# Designing a nanobody against a RelE/StbE family toxin

The target was a RelE/StbE family addiction module toxin from *Synergistes jonesii*.

Target sequence: MGKYSVRLKKSEEKALASFDASTQRAIAAKLLSLAKDPYPQGCKKIHGLKNTWRIRSGNFRIVYAVHEDILLILVIRIGDRKDVYKGM

Starting nanobody, numbered sequentially along the chain: EVQLLESGGGLVQPGGSLRLSCAASGRLFFLYDMGWFRQAPGKGREFVATITARDGSTYYGDSVKGRFTISRDNSKNTAYLQMNSLRAEDTAVYYCAAIVVIGFGTTYPEGYDYWGQGTQVTVSS

The two are predicted to dock like this:
Amino acid sequence: MGKYSVRLKKSEEKALASFDASTQRAIAAKLLSLAKDPYPQGCKKIHGLKNTWRIRSGNFRIVYAVHEDILLILVIRIGDRKDVYKGM
Amino acid sequence: EVQLLESGGGLVQPGGSLRLSCAASGRLFFLYDMGWFRQAPGKGREFVATITARDGSTYYGDSVKGRFTISRDNSKNTAYLQMNSLRAEDTAVYYCAAIVVIGFGTTYPEGYDYWGQGTQVTVSS
Repeated sequence: MGKYSVRLKKSEEKALASFDASTQRAIAAKLLSLAKDPYPQGCKKIHGLKNTWRIRSGNFRIVYAVHEDILLILVIRIGDRKDVYKGM
Repeated sequence: EVQLLESGGGLVQPGGSLRLSCAASGRLFFLYDMGWFRQAPGKGREFVATITARDGSTYYGDSVKGRFTISRDNSKNTAYLQMNSLRAEDTAVYYCAAIVVIGFGTTYPEGYDYWGQGTQVTVSS
């Protein structure tokens, strides 16, 4: 069973810190689950980006890249579904 | 933004004990891998201990293994370093460090994003 490290970009740590407590807890639970399984049910590949996926947490989306060779998940964007893909 | 503040340093006799604390700001502490590093005068930073966010696994530098214990209390946003059987060579500024990573921790200072200002530990000999 593979075990991944999950790391957030500093901009996304800041974004997560700005959310309300219930949203923070829900998103954090999803990040912990990615460490065990980077391709959970409901994940979708984002075309045009290398091994990049998104998962849902309520109205929020978590966009992440998987580096299987070093067992690393890099969280690229966390945001409301309306805004998460802007500039991507 | 994470701010880290160490406390508990001081002067202690050889064979004595100290407990360092590292208080973290914010509500995301439970996602941080926490580490302790130390720096003696004229030397680089030396890895002391790390504790992971995911499952609380701990890792220690060889020079402190068996004498130091890292722990965390997520309800208080605080990591601890219990230092027993202190020796003169343990004299250093001790730094708390953190990253938002859920994984296996890291022993390299470059892997940590947030650092405290440090607390002096002096073991008189």

All structures were modelled, and every effect on binding described here came from calculation rather than measurement.

## 1. R54S

The change R54S, in the nanobody's CDR2, left predicted binding about unchanged from the starting design, which remained the reference (the best design so far). That design could not be placed reliably on the target, so R54 had no known partners. In the variant, the small serine only grazed target L32.

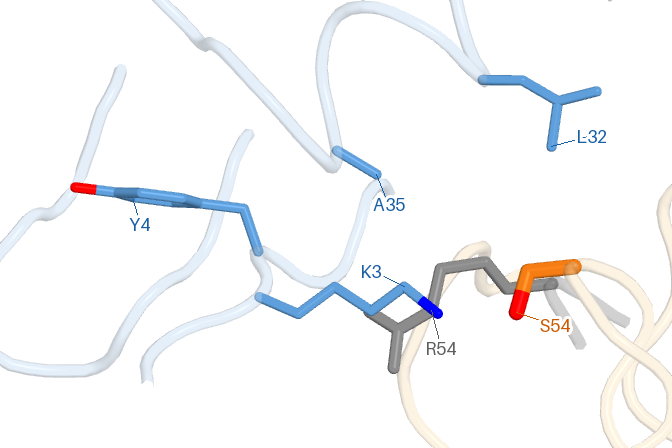
R54S near target K3, Y4, L32 and A35, with the old side chain in gray, the new one in orange and target residues in blue. The close-ups each come from a single predicted structure, whose polar contacts are dashed; the discussion ignores those that don't recur across predictions.

## 2. G103R/G111D

Introducing G103R/G111D into CDR3 reduced predicted binding, and the pair was discarded. Both changes replaced a flexible glycine with a charged residue. Neither design had a dependable binding mode, so contacts could not explain the loss or assign it to either change.

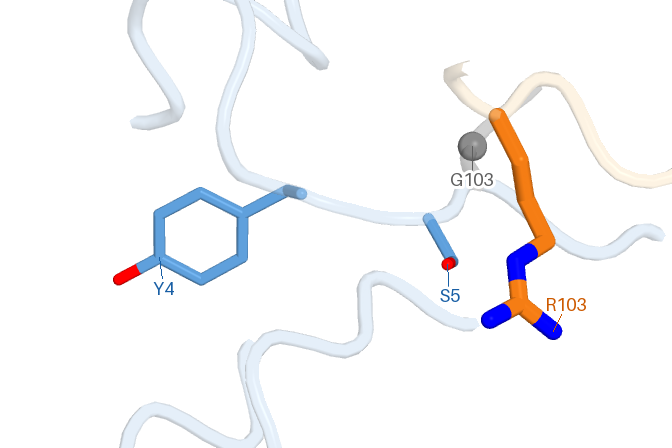
G103R shown with target Y4 and S5.

## 3. I102T/Y114W

The CDR3 pair I102T/Y114W also gave a predicted loss and was dropped. Threonine made position 102 smaller and more polar, while tryptophan enlarged the ring at 114 and removed its hydroxyl. With the placement still uncertain, the cause remained open.

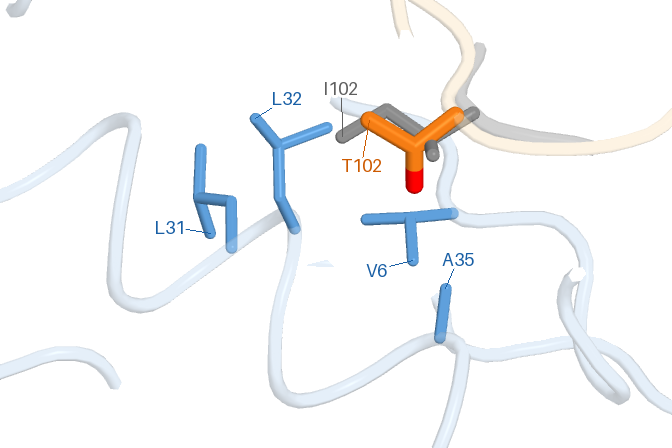
I102T shown with target V6, L31, L32 and A35.

## 4. V101Q/F104R

With V101Q/F104R in CDR3, predicted binding improved, and this variant became the reference. The nanobody now had a defined position on the toxin. Its Q101 lay against target R7, and its R104 formed a hydrogen bond to the backbone of target K3. Long polar side chains plausibly suited this stretch, with its exposed backbone and polar residues, better than hydrophobic ones, although the step did not separate the two contributions.

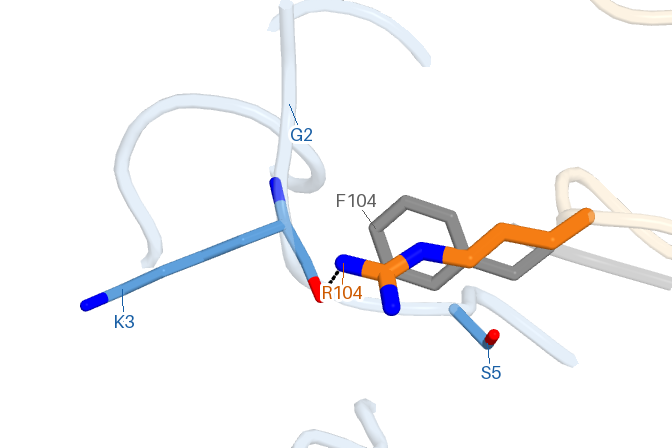
F104R shown with target G2, K3 and S5.

## 5. R27S/D55A

Combining R27S in CDR1 with D55A in CDR2 left predicted binding essentially unchanged, so the reference stood. Binder R27 had hydrogen-bonded to the backbone of target A17 and F19, and serine kept only the bond to A17. Position 55 had no consistent partner in either form.

Elsewhere, binder Y114 gained packing against target E13, while binder F30 lost its contact with target A28 and binder D113 its salt bridge to target K10. These shifts may have roughly cancelled.

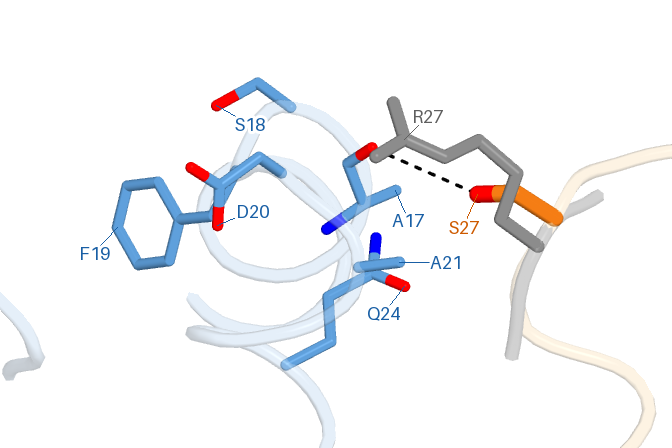
R27S shown with target A17, S18, F19, D20, A21 and Q24.

## 6. V100D

V100D in CDR3 caused a large predicted loss and was rejected. The valine had rested against target E13, whereas the aspartate variant could no longer be positioned with confidence. Placing a carboxylate beside that glutamate probably introduced repulsion while also removing a nonpolar packing surface.

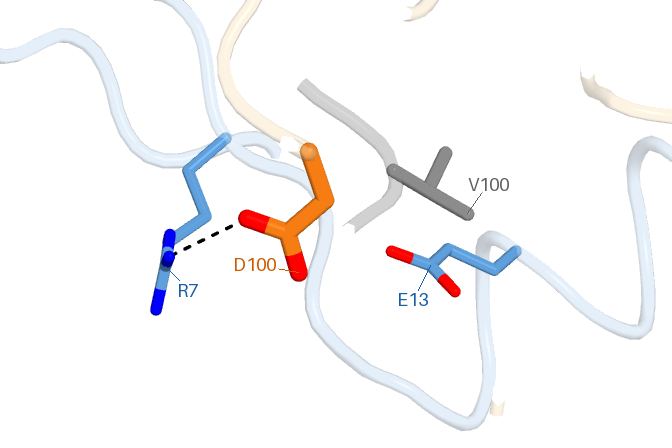
V100D shown with target R7 and E13.

## 7. Y114R

The CDR3 change Y114R was predicted to diminish binding and was not kept. The tyrosine had formed a hydrogen bond to target E13, and with arginine the model found no reliable arrangement. Arginine could in principle pair with glutamate, but target K10 was also nearby. Repulsion from that lysine, or loss of the rigid aromatic ring, may have outweighed any attraction.

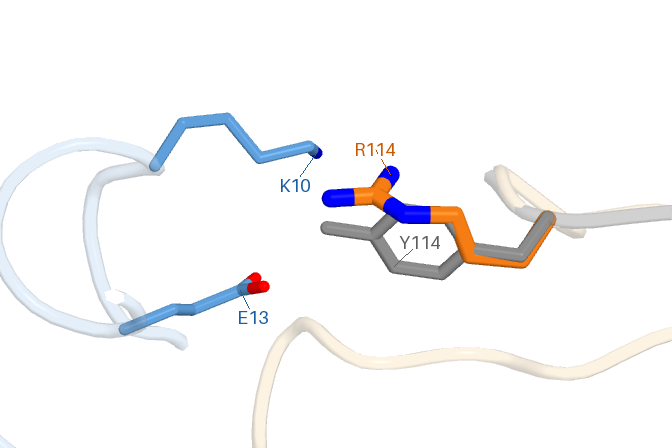
Y114R, with the variant laid onto the earlier design's pose, shown with target K10 and E13.

## 8. I99D

Predicted binding fell with I99D in CDR3, and isoleucine was retained. It had packed against target R7, while the aspartate variant lacked a well-defined binding mode. Although an acid beside an arginine might seem attractive, this position apparently benefited more from nonpolar contact with the arginine's long side chain.

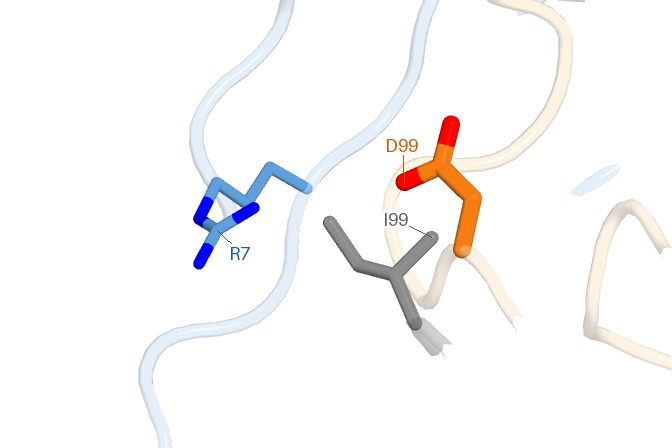
I99D shown with target R7.

## 9. L31V

L31V in the nanobody's CDR1 reduced predicted binding and was set aside. The leucine had made only glancing contact with target L16 and A28, yet the valine variant's placement became uncertain. Such light contacts did not readily explain the loss. The shorter, β-branched side chain may have lacked reach or altered the loop's shape.

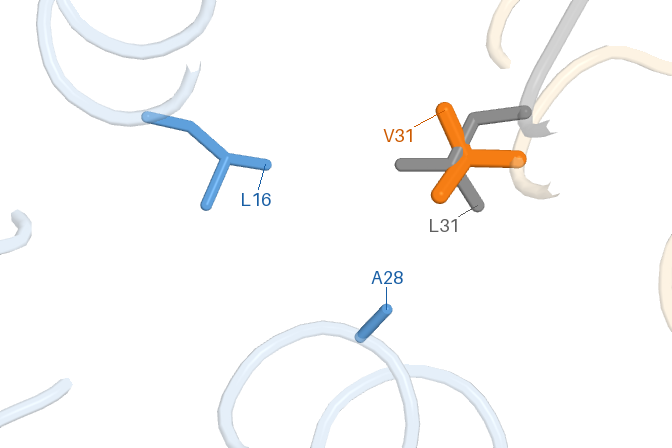
Binder L31V shown with target L16 and A28.

## 10. V100L

V100L in CDR3 produced a large predicted gain and was carried into the new reference. Like valine, leucine packed against target E13, but it extended further. CDR1 also settled differently: binder R27 gained a hydrogen bond to target Q24, binder L28 packed against the same glutamine, and binder L31 packed against target A28. Hydrogen bonds from binder R27 and R104 to the backbone of target A17 and K3, respectively, were lost.

Together with the result for aspartate, this suggested that position 100 favored an uncharged, hydrophobic side chain, with leucine filling the space better than valine.

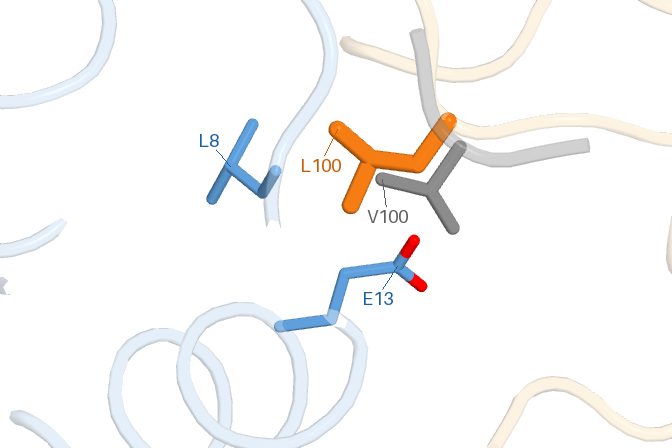
V100L shown with target L8 and E13.

## 11. G111A

Predicted binding stayed about level after G111A in CDR3, and the reference kept its glycine. Neither residue made lasting contact with the toxin, so the added methyl group seemed to be tolerated without contributing to the interface.

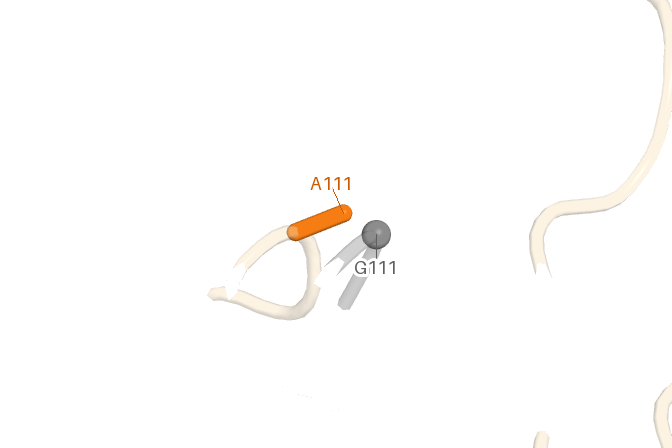
G111A, with no target residue close enough to be drawn.

## 12. G105V

G105V in CDR3 was predicted to boost binding, and the variant became the reference. Neither glycine nor valine touched the target consistently, and the differences appeared elsewhere. Binder Q101 gained a hydrogen bond to target S5, binder R54 packed against target L32, and binder R27 returned to the backbone of target A17. Meanwhile, binder R27 and L28 lost their contacts with target Q24, as did binder F30 with target A28.

The benefit was presumably indirect. Valine allows fewer backbone conformations than glycine and may have held CDR3 in a shape that fitted the target.

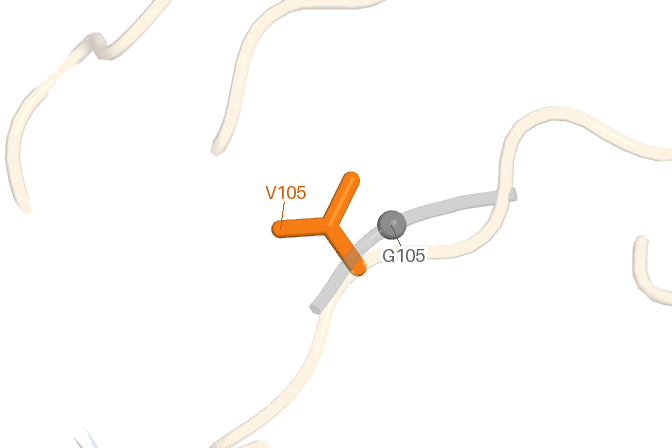
G105V, with no target residue near enough to appear.

## 13. R104K

The conservative CDR3 change R104K left predicted binding much the same and was not adopted. In the reference, R104 was again hydrogen-bonded to the backbone of target K3, and it packed against target Y4 and S5. Lysine preserved all of this and added packing against K3. Arginine's guanidinium group therefore appeared dispensable when another long hydrogen-bond donor took its place.

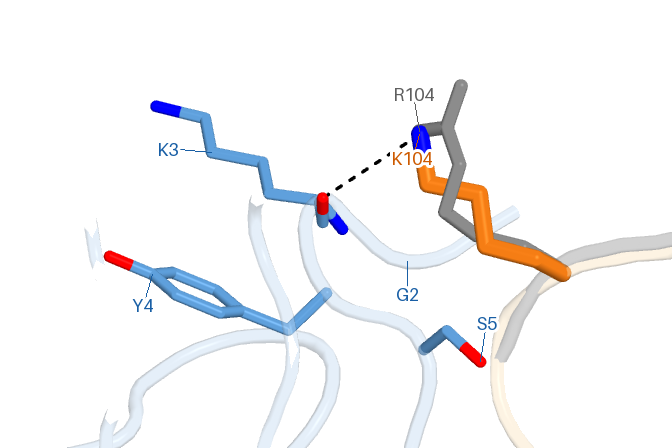
R104K shown with target G2, K3, Y4 and S5.

## 14. R54I/R104T

Pairing R54I in CDR2 with R104T in CDR3 gave no clear predicted gain or loss, and both arginines stayed. Isoleucine packed against target L32, as R54 had. Threonine gave up R104's contacts with target K3 and Y4, but still packed against target S5 and now hydrogen-bonded to it. Binder L28 gained packing on target Q24, while binder Q101 lost its packing on S5.

A positive charge thus seemed unnecessary at 104, although R54I could have masked a cost of the threonine.

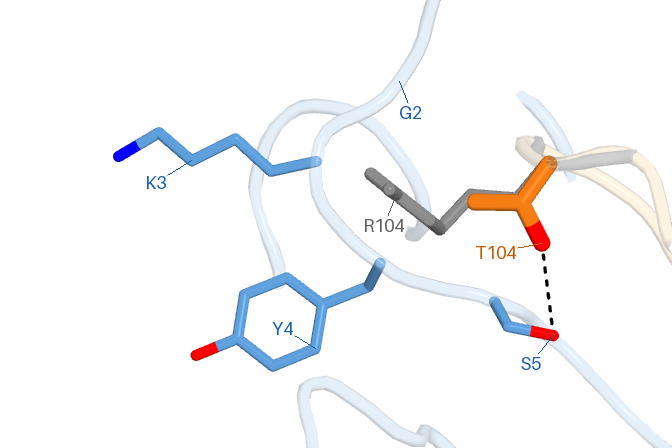
R104T shown with target G2, K3, Y4 and S5.

## 15. R104G

Removing the side chain with R104G reduced predicted binding, and the change was rejected. In place of arginine's hydrogen bond to target K3 and packing on Y4 and S5, glycine merely brushed S5. The backbone hydrogen bond between binder G103 and target G2 also disappeared, along with binder Q101's bond to target S5 and binder Y114's packing on target K10. Binder L28 gained contact with target Q24. The side chain at 104 probably helped to anchor its neighbors in CDR3.

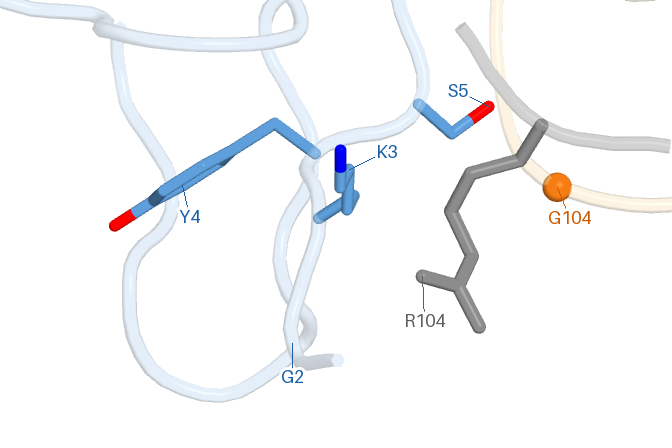
R104G shown with target G2, K3, Y4 and S5.

## 16. L28I

With L28I in CDR1, predicted binding was effectively unchanged, and leucine was kept. Leucine had lain against target L16 and A17, whereas isoleucine contacted A17 and Q24. Binder L31 took up packing against L16, and binder Y32 gained a hydrogen bond to target E13. This patch appeared to accommodate either isomer by redistributing contacts.

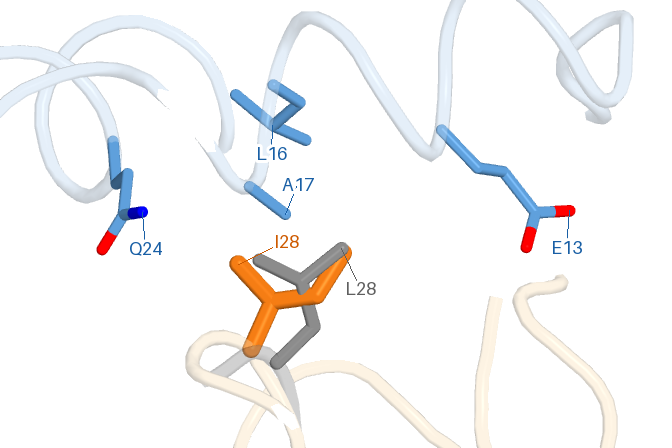
Binder L28I shown with target E13, L16, A17 and Q24.

## 17. R104F

R104F, which restored the starting residue, brought a predicted loss and was not retained. Phenylalanine packed against target S5 but lost arginine's contact with Y4 and hydrogen bond to K3. Binder Q101 no longer packed on S5, and the backbone bond from binder G103 to target G2 was lost, as it had been with R104G.

Bulk alone was apparently insufficient, since the tolerated residues at 104 could all donate a side-chain hydrogen bond. The result also suggested that F104R had contributed to the predicted gain in step 4.

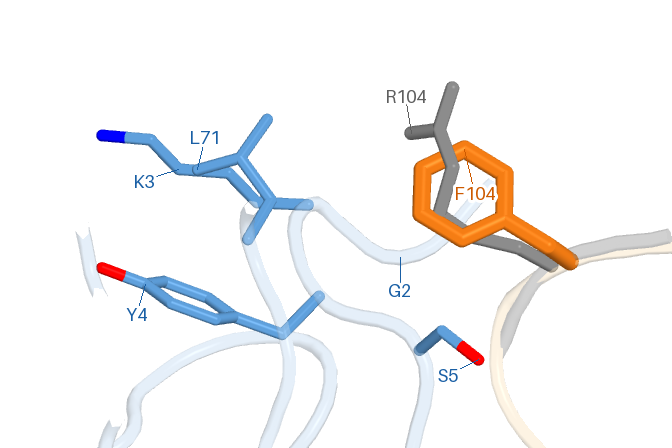
R104F shown with target G2, K3, Y4, S5 and L71.

## The final design and what the target favors

The best design was the reference established in step 12, carrying V100L/V101Q/F104R/G105V. It showed a large predicted gain over the starting nanobody and had a confidently modelled interface.

Final sequence: EVQLLESGGGLVQPGGSLRLSCAASGRLFFLYDMGWFRQAPGKGREFVATITARDGSTYYGDSVKGRFTISRDNSKNTAYLQMNSLRAEDTAVYYCAAILQIGRVTTYPEGYDYWGQGTQVTVSS

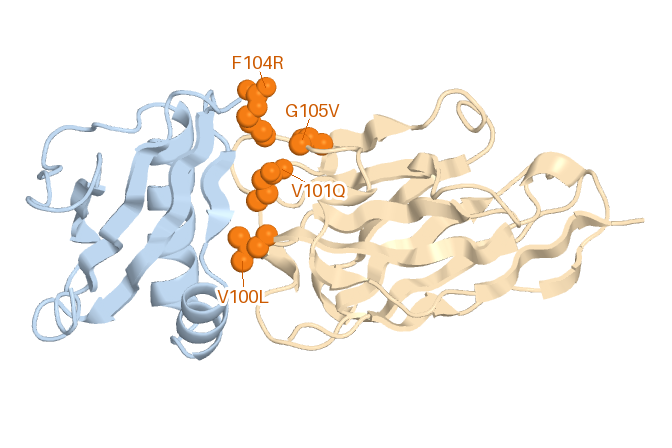
The whole final complex, with the target in pale blue, the binder in pale orange and side chains that differ from the start as orange spheres.

CDR3 carried most of the interface, running along target residues G2 to L8. Binder L100 made a backbone hydrogen bond to target R7, and binder I102 and G103 paired backbone to backbone with target V6 and G2. Binder I102 also packed against target L31 and L32, and binder D113 formed salt bridges with target R7 and K10 despite lying near E13. At the edges, binder R27, L28 and F30 met the target between L16 and R25, and binder R54 rested on target L32.

The predictions favored leucine at binder position 100, against target L8 and E13, and isoleucine at 99, against R7. They favored a hydrogen-bond donor at 104, with arginine and lysine about equal, and valine over glycine at 105, probably for loop shape. Tyrosine suited 114, between target K10 and E13, and leucine suited binder position 31. Glutamine at 101 fitted target S5 and R7, though it was never tested alone. Binder positions 28, 54 and 111 tolerated some variation. The changes to avoid, according to the predictions, were aspartate at 99 and especially at 100, arginine at 114, valine at 31, and glycine or phenylalanine at 104.